Scientist: The target is the head-to-tail stopper protein of Klausavirus. Its site is a patch of loops, strands and helical residues, rich in tryptophan, and the binder is an antibody Fv.

Target sequence: MTTMAEYKTEPRKASELKTGDIVHTWQLRVRVNEVKSARAYGQEEDLKREGHPPLVFWTVGTVLNLEEAKEAGFPASWCGSDGDGNPTWQVQSNDRSTWAVEV

Starting design: VH: QVQLVQSGAEVKKPGASVKVSCKASGYTFTYYIMHWVRQAPGQGLEWMGYIYPRFGLPKYNEKFKGKATMTSDTSASTAYMELSSLRSDDTAVYYCARSFSQHLYLDYWGQGTTVTVSS VL: DIVMTQSPSTLSASVGDRVTITCKASQSIIFYLAWYQQKPGKAPKLLISDASDLESGVPSRFSGSGSGTEFTLTISSLQPDDFATYFCQQAFSFRVTFGQGTKLEIK

A model of the two together, with the target as the first chain:
Amino acid sequence: MTTMAEYKTEPRKASELKTGDIVHTWQLRVRVNEVKSARAYGQEEDLKREGHPPLVFWTVGTVLNLEEAKEAGFPASWCGSDGDGNPTWQVQSNDRSTWAVEV
Amino acid sequence: QVQLVQSGAEVKKPGASVKVSCKASGYTFTYYIMHWVRQAPGQGLEWMGYIYPRFGLPKYNEKFKGKATMTSDTSASTAYMELSSLRSDDTAVYYCARSFSQHLYLDYWGQGTTVTVSS
Amino acid sequence: DIVMTQSPSTLSASVGDRVTITCKASQSIIFYLAWYQQKPGKAPKLLISDASDLESGVPSRFSGSGSGTEFTLTISSLQPDDFATYFCQQAFSFRVTFGQGTKLEIK
């Protein structure tokens, strides 16, 4: 099913992500559960000058391809778990960086 | 202001060890990944591995397993790399470099630490 | 591992020239590609992320393009300060791989 390269994606900013989006990060397919933001300490002025929100974003979601990623050497012990045993992934980003989102 | 300041140059004999430090300031240390990259004289960039200080677990380029040990001290905002059983072909400049946790772009680099291994 | 292959390995050019450096990935990396500049005795400097996004303070004569497996770095009018070695790097994976580098020399 299942190489990430076979999914069609388009670019999105972290500020544009919403629950249910499937994003590609760390060779994982992650279905977004939640996106939160906080101040981008140390980079606020740089982000503002570039026309970006002076924020970092946390994205937490469900990992959809953990077994494939483990075979490629992904450190699965770094994943969290929801109450049903599904692996979760949390990453920090800002709006300078772009997500590949499945369409 | 994000800054990575590395420990000074080292001259070592074959068989010795060296521990290079990388002190970070100007950002939340545990939110970002710290990489180590080496460059032998006249050569390109060679990724050695990284540590994610939040988890304390390194991931190594297979070439450097058993040679390099990467650790961090979150209370000091400092990453470390220890090289063991040094050989003359370990002579290189060693860089620390930071990335976001989303994607591994190395946006800030330390000044480099020259390690020279000679008889 | 994802192998990054740059071409050419060495490029000779004159001030004012338009130069192009190519980077090819062994599999699709979507747009997760960086370009770095390194001058002798200095740490590398991130120039471009996400294939085409210039980092803060990078002159506009630098541009990047590409997606999938093939990417280019272009300098539209070469300046003396641009003679350096350039590296591409994929940021698609949880592992980092660099291209072998392209040395840009004065002709």
């Amino acid at each position: 099913m299942t190489t990430m390269a076979e999914y069609k994606t388009e670019p999105r900013k972290a500020s544009e992500l919403k629950t249910g989006d499937i994003v590609h990060t760390w060779q994982l397919r992650v279905r977004v559960n939640e996106v939160k933001s906080a101040r981008a300490y140390g980079q606020e002025e740089d982000l503002k000058r570039e026309g970006h929100p002076p924020l970092v974003f946390w994205t937490v979601g469900t990992v959809l391809n953990l077994e494939e990623a483990k075979e490629a050497g992904f450190p699965a012990s770094w994943c969290g778990s929801d109450g049903d045993g599904n692996p979760t992934w949390q990453v920090q980003s800002n709006d300078r960086s772009t997500w590949a989102v499945e369409v | 202001q994000v800054q990575l300041v590395q420990s000074g140059a080292e001259v070592k004999k074959p068989g010795a060890s060296v521990k290079v430090s990388c002190k970070a300031s100007g950002y939340t240390f545990t939110y970002y990944i710290m990489h180590w990259v080496r460059q032998a004289p006249g050569q390109g960039l060679e990724w050695m591995g990284y540590i994610y200080p939040r988890f304390g677990l390194p991931k190594y380029n297979e070439k450097f397993k058993g040679k390099a040990t990467m650790t961090s001290d979150t209370s000091a905002s400092t990453a470390y790399m220890e090289l063991s059983s040094l050989r003359s072909d370990d002579t290189a400049v060693y860089y620390c470099a930071r990335s976001f946790s989303q994607h591994l772009y190395l946006d800030y680099w330390g000044q480099g630490t020259t390690v020279t291994v000679s008889s | 591992d994802i192998v990054m292959t740059q071409s050419p390995s060495t490029l000779s050019a004159s001030v004012g020239d338009r130069v192009t450096i190519t980077c090819k990935a062994s599999q699709s990396i979507i747009f997760y590609l960086a370009w770095y500049q390194q001058k002798p005795g200095k740490a590398p400097k991130l120039l471009i992320s996400d294939a085409s996004d210039l980092e803060s303070g990078v002159p506009s004569r630098f541009s990047g393009s590409g997606s999938g497996t093939e990417f280019t770095l272009t300098i539209s009018s070469l300046q003396p300060d641009d003679f350096a070695t350039y590296f591409c790097q994929q940021a698609f994976s949880f592992r980092v791989t660099f291209g072998q580098g392209t040395k840009l020399e004065i002709k």

Colleague: The structures and binding outcomes are all predictions, with no experiment behind them. Residues are numbered sequentially along each chain, not by an antibody scheme.

Scientist: Take the start as the working design. True or false: light-chain D50→L would favor binding.

Colleague: False; it is predicted to disfavor binding strongly. This CDR-L2 aspartate hydrogen-bonds to the backbone and side chain of target T98. Leucine's side chain cannot do that, which may be why the variant has no reliable placement on the target. D50 stays.

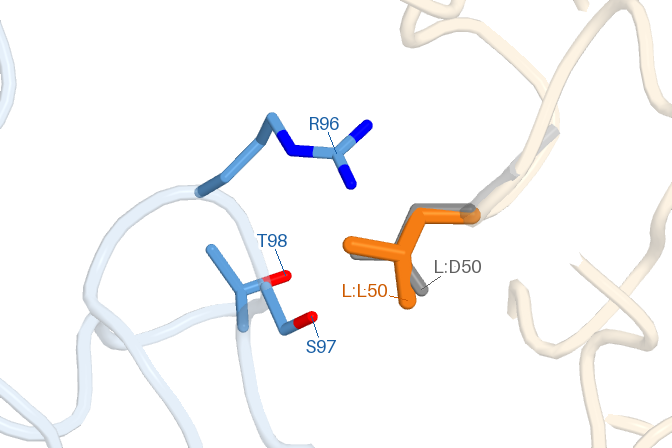
Light-chain D50→L beside target R96, S97 and T98, with the old side chain gray, the new one orange and target residues blue. Dashes in these pictures mark polar contacts in a single prediction; the description keeps to bonds found in a majority of the models.

Scientist: If the working design acquires heavy-chain Y52→Q, which way does binding move?

Colleague: Upward, the prediction says, so this becomes the working design. The CDR-H2 tyrosine rests against target W78, whereas glutamine only grazes W78 and W26. Heavy-chain Q102 and H103 gain packing against target W26 and W99 respectively, though other contacts go, including heavy-chain R98's hydrogen bond to target Q43. The smaller residue may let CDR-H3 settle differently.

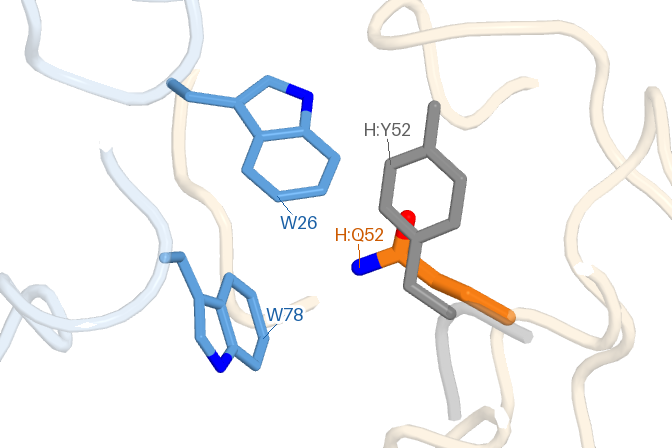
Heavy-chain Y52→Q beside target W26 and W78.

Scientist: Tell me what heavy-chain S101→G/light-chain F94→Y does to affinity.

Colleague: It lowers predicted affinity, so neither mutation is kept. Glycine gives up most of serine's contact with target Q92. In CDR-L3, tyrosine keeps phenylalanine's packing against target W26 and G73 to P75, trades Q27 for W78, and hydrogen-bonds to the G73 backbone. Neither change can be blamed alone.

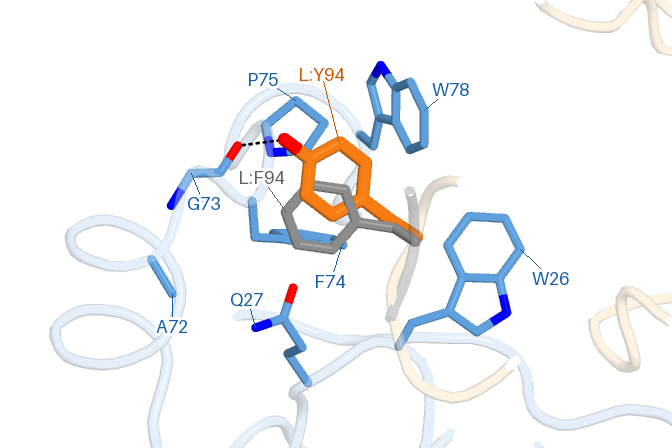
Light-chain F94→Y among target W26, Q27, A72 to P75, and W78.

Scientist: Report the expected outcome of heavy-chain Y50→N/light-chain D50→Y.

Colleague: Binding is expected to be impaired, and the pair is dropped. Heavy-chain Y50 lies against target W26 and W78, while asparagine makes no lasting contact. The new light-chain tyrosine meets target S97 and T98 and still bonds to the T98 backbone, but not its side chain. Either loss could matter.

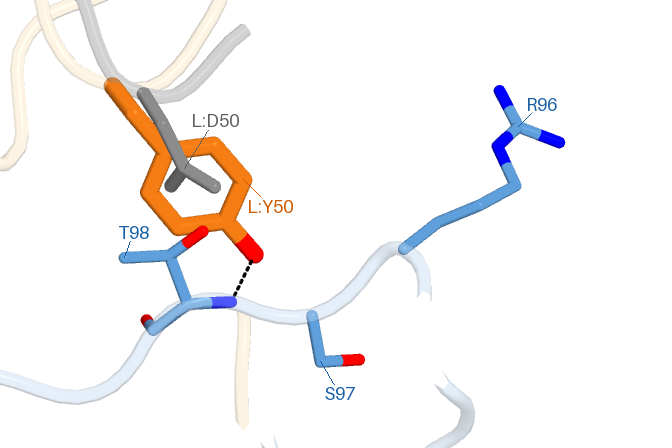
Light-chain D50→Y beside target R96, S97 and T98.

Scientist: Does light-chain R95→W improve binding, or is it a liability?

Colleague: Neither; it is predicted to be about neutral, and arginine stays. Its hydrogen bond to the backbone of target A72 gives way to glancing contact with A72 and Q27, and light-chain F92 loses its backbone bond to target Q27. Those bonds seem dispensable here.

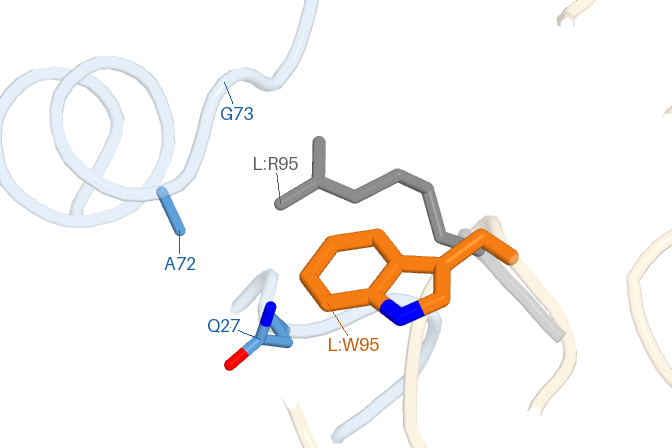
Light-chain R95→W beside target Q27, A72 and G73.

Scientist: Comment on whether light-chain S93→M favors or disfavors binding.

Colleague: It sharply disfavors predicted binding and is set aside. This CDR-L3 serine sits against target Q27 and hydrogen-bonds to it. With methionine, no dependable complex emerges, perhaps because a long nonpolar side chain suits this close polar contact poorly.

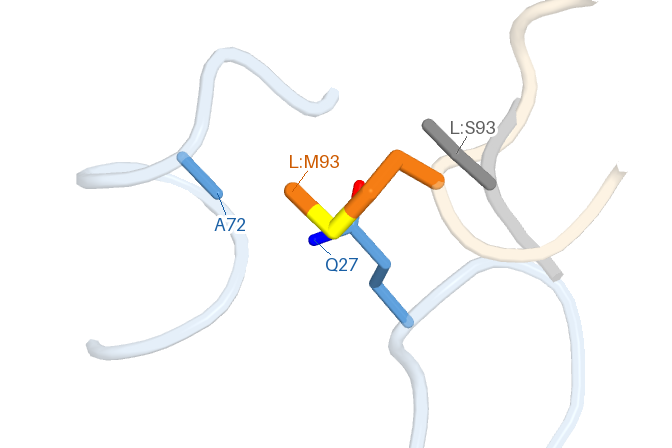
Light-chain S93→M, laid onto the earlier design's pose, beside target Q27 and A72.

Scientist: True or false: heavy-chain F100→S/H103→Y would favor binding.

Colleague: False; modelled binding is far worse, so the working design stands. In CDR-H3, F100 contacts target V56 and S93, and H103 contacts target S97 and W99. The variant's position is uncertain. Removing one ring could leave a gap and enlarging the other could cause crowding, but these effects aren't separated.

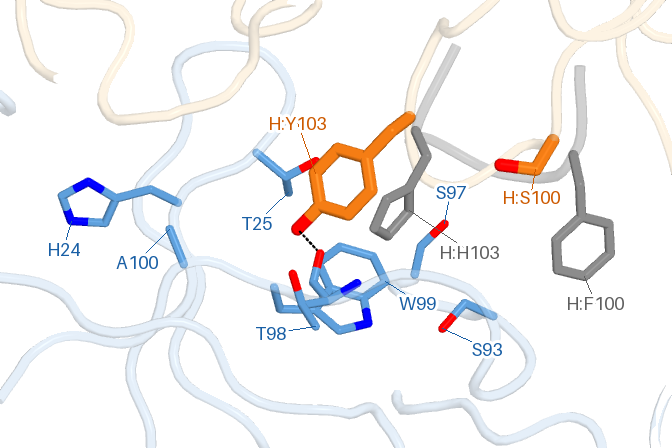
Heavy-chain F100→S/H103→Y near target H24, T25, S93 and S97 to A100.

Scientist: Suppose it acquires heavy-chain Y50→G/light-chain I30→M. Where does binding go?

Colleague: Steeply downward in the prediction, and neither is kept. Heavy-chain Y50 touches target W26 and W78, and light-chain I30 touches target H24 and A100. No convincing arrangement replaces these contacts. Both designs lacking that tyrosine fare worse, suggesting its ring matters, though each carries another mutation.

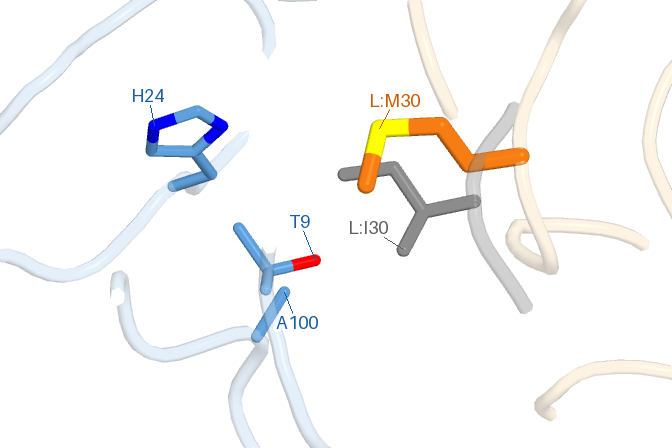
Light-chain I30→M beside target T9, H24 and A100.

Scientist: What does heavy-chain S101→K/light-chain F94→Q do to affinity?

Colleague: It greatly lowers computed affinity, and the pair is discarded. A long, charged residue replaces the serine beside target Q92, and a polar amide replaces the ring against target W26, Q27 and G73 to P75. Either might explain why the antibody cannot be placed with confidence.

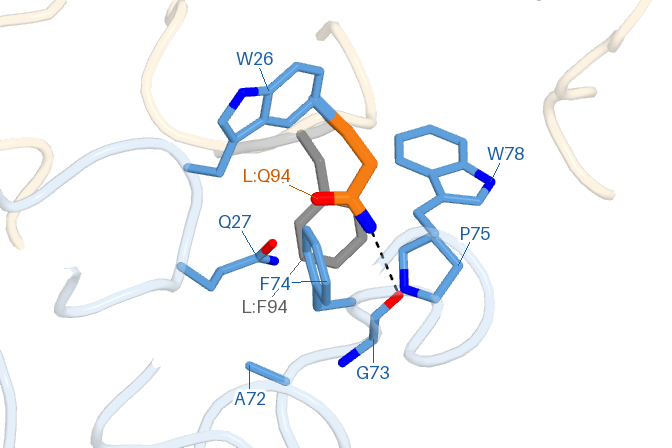
Light-chain F94→Q among target W26, Q27, A72 to P75, and W78.

Scientist: What is the expected outcome of heavy-chain S101→I alone?

Colleague: Predicted binding is impaired, so serine stays. Isoleucine meets target Q92 as serine does, while heavy-chain F100 gains contact with target Q92 and light-chain F94 with target W78. The contacts don't explain the decline; a branched side chain might strain the loop.

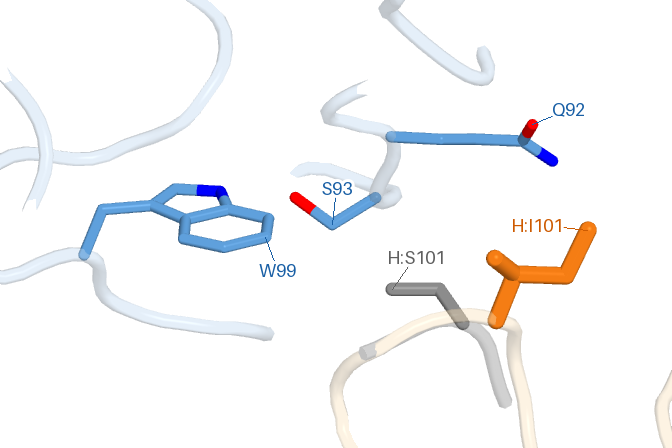
Heavy-chain S101→I beside target Q92, S93 and W99.

Scientist: Is heavy-chain L57→F an improvement or a liability?

Colleague: Neither; modelled binding is about the same, and leucine remains. This CDR-H2 residue only brushes target W78, and phenylalanine finds no stable contact, so the ring apparently adds nothing.

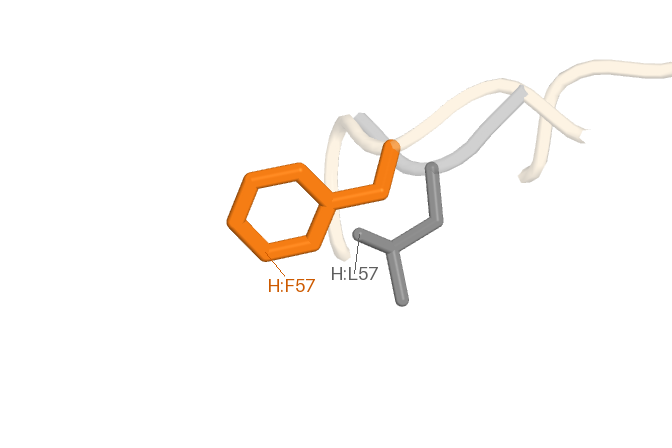
Heavy-chain L57→F, with the old binder laid onto the new pose and no target residue close enough to draw.

Scientist: Does heavy-chain Q52→F favor or disfavor binding?

Colleague: It disfavors predicted binding and isn't kept. Where glutamine skims target W26 and W78, phenylalanine presses against W78, and heavy-chain Y31 gains contact with target V56 and W58. But heavy-chain Q102 and L104 lose their contacts with target W26. That may outweigh the gains, even with a new backbone bond to it from heavy-chain S101.

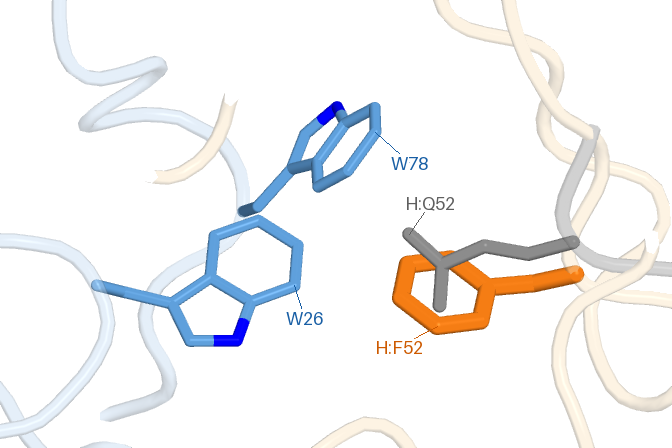
Heavy-chain Q52→F beside target W26 and W78.

Scientist: True or false: heavy-chain P58→I/S101→G would favor binding.

Colleague: True, by prediction, and both enter the working design. Isoleucine in CDR-H2, like proline, hardly reaches target W78, and glycine loosens serine's contact with target Q92, so contacts don't explain the gain. Removing proline and adding glycine both free the backbone, which might help the loops fit. Neither earns the credit alone, and the same glycine accompanies a decline when paired with light-chain F94→Y.

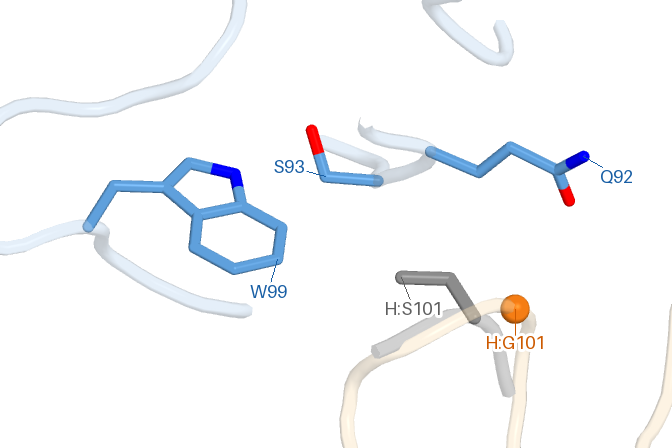
Heavy-chain S101→G beside target Q92, S93 and W99.

Scientist: If this working design acquires light-chain D50→R, which way does binding move?

Colleague: Far downward, as modelled, so aspartate stays. Its hydrogen bonds to target T98 give way to no trustworthy bound structure. Nearby target R96 might repel arginine, but leucine also fares badly here, so losing a short hydrogen-bond acceptor is the likelier common cause.

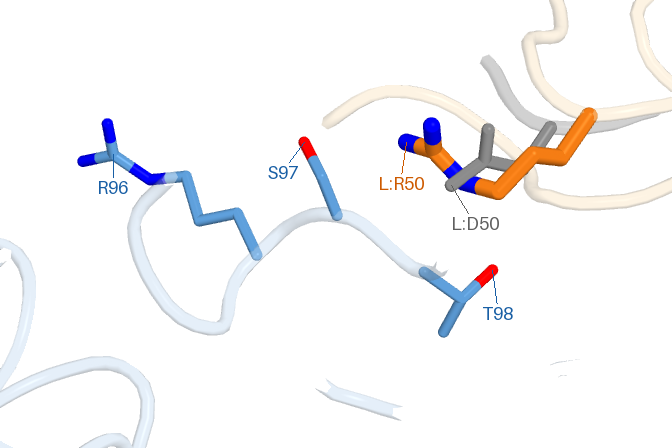
Light-chain D50→R beside target R96, S97 and T98.

Scientist: Tell me what heavy-chain Q52→Y does to affinity.

Colleague: It raises predicted affinity and joins the working design. Glutamine by now has no persistent contact, while tyrosine leans on target W26, rather than W78 as at the start. Heavy-chain Y31 gains a backbone hydrogen bond to target Q92, heavy-chain F100 packs against that residue too, and heavy-chain H103 bonds to target S93. The preference has reversed, presumably because the heavy-chain mutations at 58 and 101 change how the ring fits.

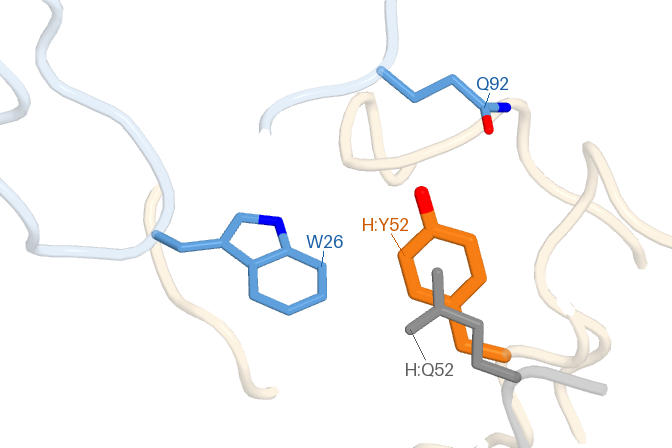
Heavy-chain Q52→Y beside target W26 and Q92.

Scientist: Report the expected outcome of light-chain F94→V.

Colleague: Binding is expected to weaken, so phenylalanine stays. Valine still meets target W26, F74 and P75, but trades G73 for W78. Hydrogen bonds shift too, with heavy-chain Q102 leaving the backbones of target Q90 and Q92 for T25 and W89. The smaller side chain probably fills this spot less well.

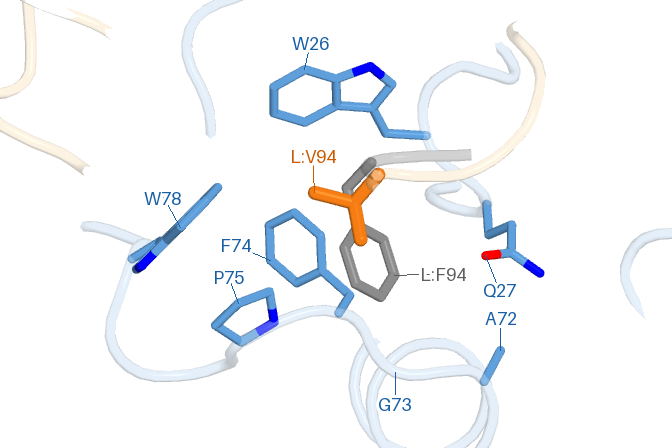
Light-chain F94→V among target W26, Q27, A72 to P75, and W78.

Scientist: Does heavy-chain G101→I/light-chain E55→R improve binding, or is it a liability?

Colleague: It's a large predicted liability and is dropped. Isoleucine makes fuller contact with target Q92 than glycine does. Light-chain E55 has no regular partner in the working design, while arginine puts its positive charge against target R96. Heavy-chain T28 loses its bond to target Y41, and heavy-chain Y31 leaves target V56 and W58. Repulsion and loop strain may both contribute.

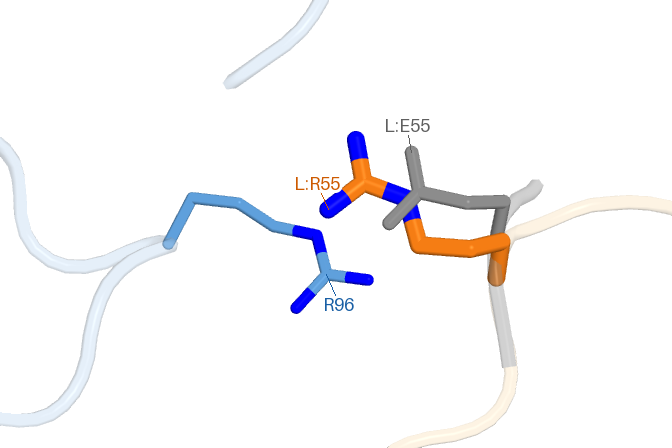
Light-chain E55→R beside target R96.

Scientist: Comment on whether heavy-chain Y105→D/light-chain Y32→L favors or disfavors binding.

Colleague: It disfavors computed binding, and neither is kept. Heavy-chain Y105 only brushes target S97, and aspartate holds no contact. Light-chain Y32 bonds to the backbones of target H24 and A100 and lies against W99 and A100, whereas leucine just grazes T98. That looks like the greater loss, but it isn't isolated, and heavy-chain Y31 and Q102 also change contacts.

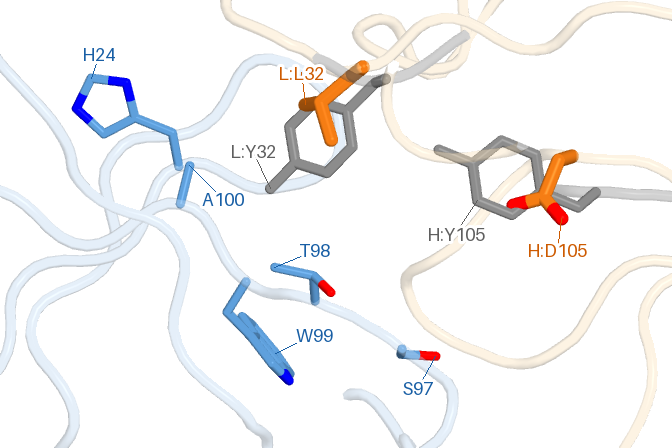
Heavy-chain Y105→D/light-chain Y32→L near target H24 and S97 to A100.

Scientist: Which design is best overall?

Colleague: The one with heavy-chain P58→I/S101→G and the original tyrosine back at heavy-chain 52. It has a confidently modelled interface and is predicted to bind far better than the start.

Final design: VH: QVQLVQSGAEVKKPGASVKVSCKASGYTFTYYIMHWVRQAPGQGLEWMGYIYPRFGLIKYNEKFKGKATMTSDTSASTAYMELSSLRSDDTAVYYCARSFGQHLYLDYWGQGTTVTVSS VL: DIVMTQSPSTLSASVGDRVTITCKASQSIIFYLAWYQQKPGKAPKLLISDASDLESGVPSRFSGSGSGTEFTLTISSLQPDDFATYFCQQAFSFRVTFGQGTKLEIK

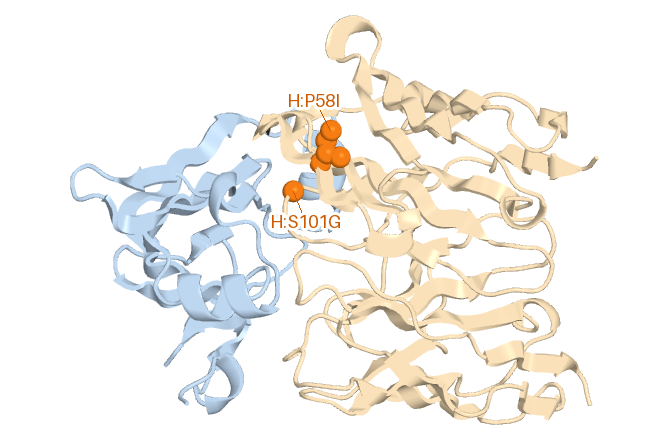
The whole final complex, with the target pale blue, the binder pale orange and side chains that differ from the start as orange spheres.

Scientist: So what does this target want from a binder?

Colleague: The predictions favor aromatic rings around target W26, from heavy-chain Y50 and Y52 and light-chain F94, though the preference at 52 depends on the surrounding loops. Heavy-chain F100, Q102 and H103 cover the target strand from Q90 to S93. Polar contacts favor aspartate at light-chain 50 for target T98, a small serine at light-chain 93 for target Q27, and probably tyrosine at light-chain 32 for target H24 and A100.

They also favor heavy-chain I58 and G101 together, although both scarcely meet the target. They argue against bulk at heavy-chain 101 or light-chain 93, against shrinking light-chain F94 and, more tentatively, against positive charge near target R96.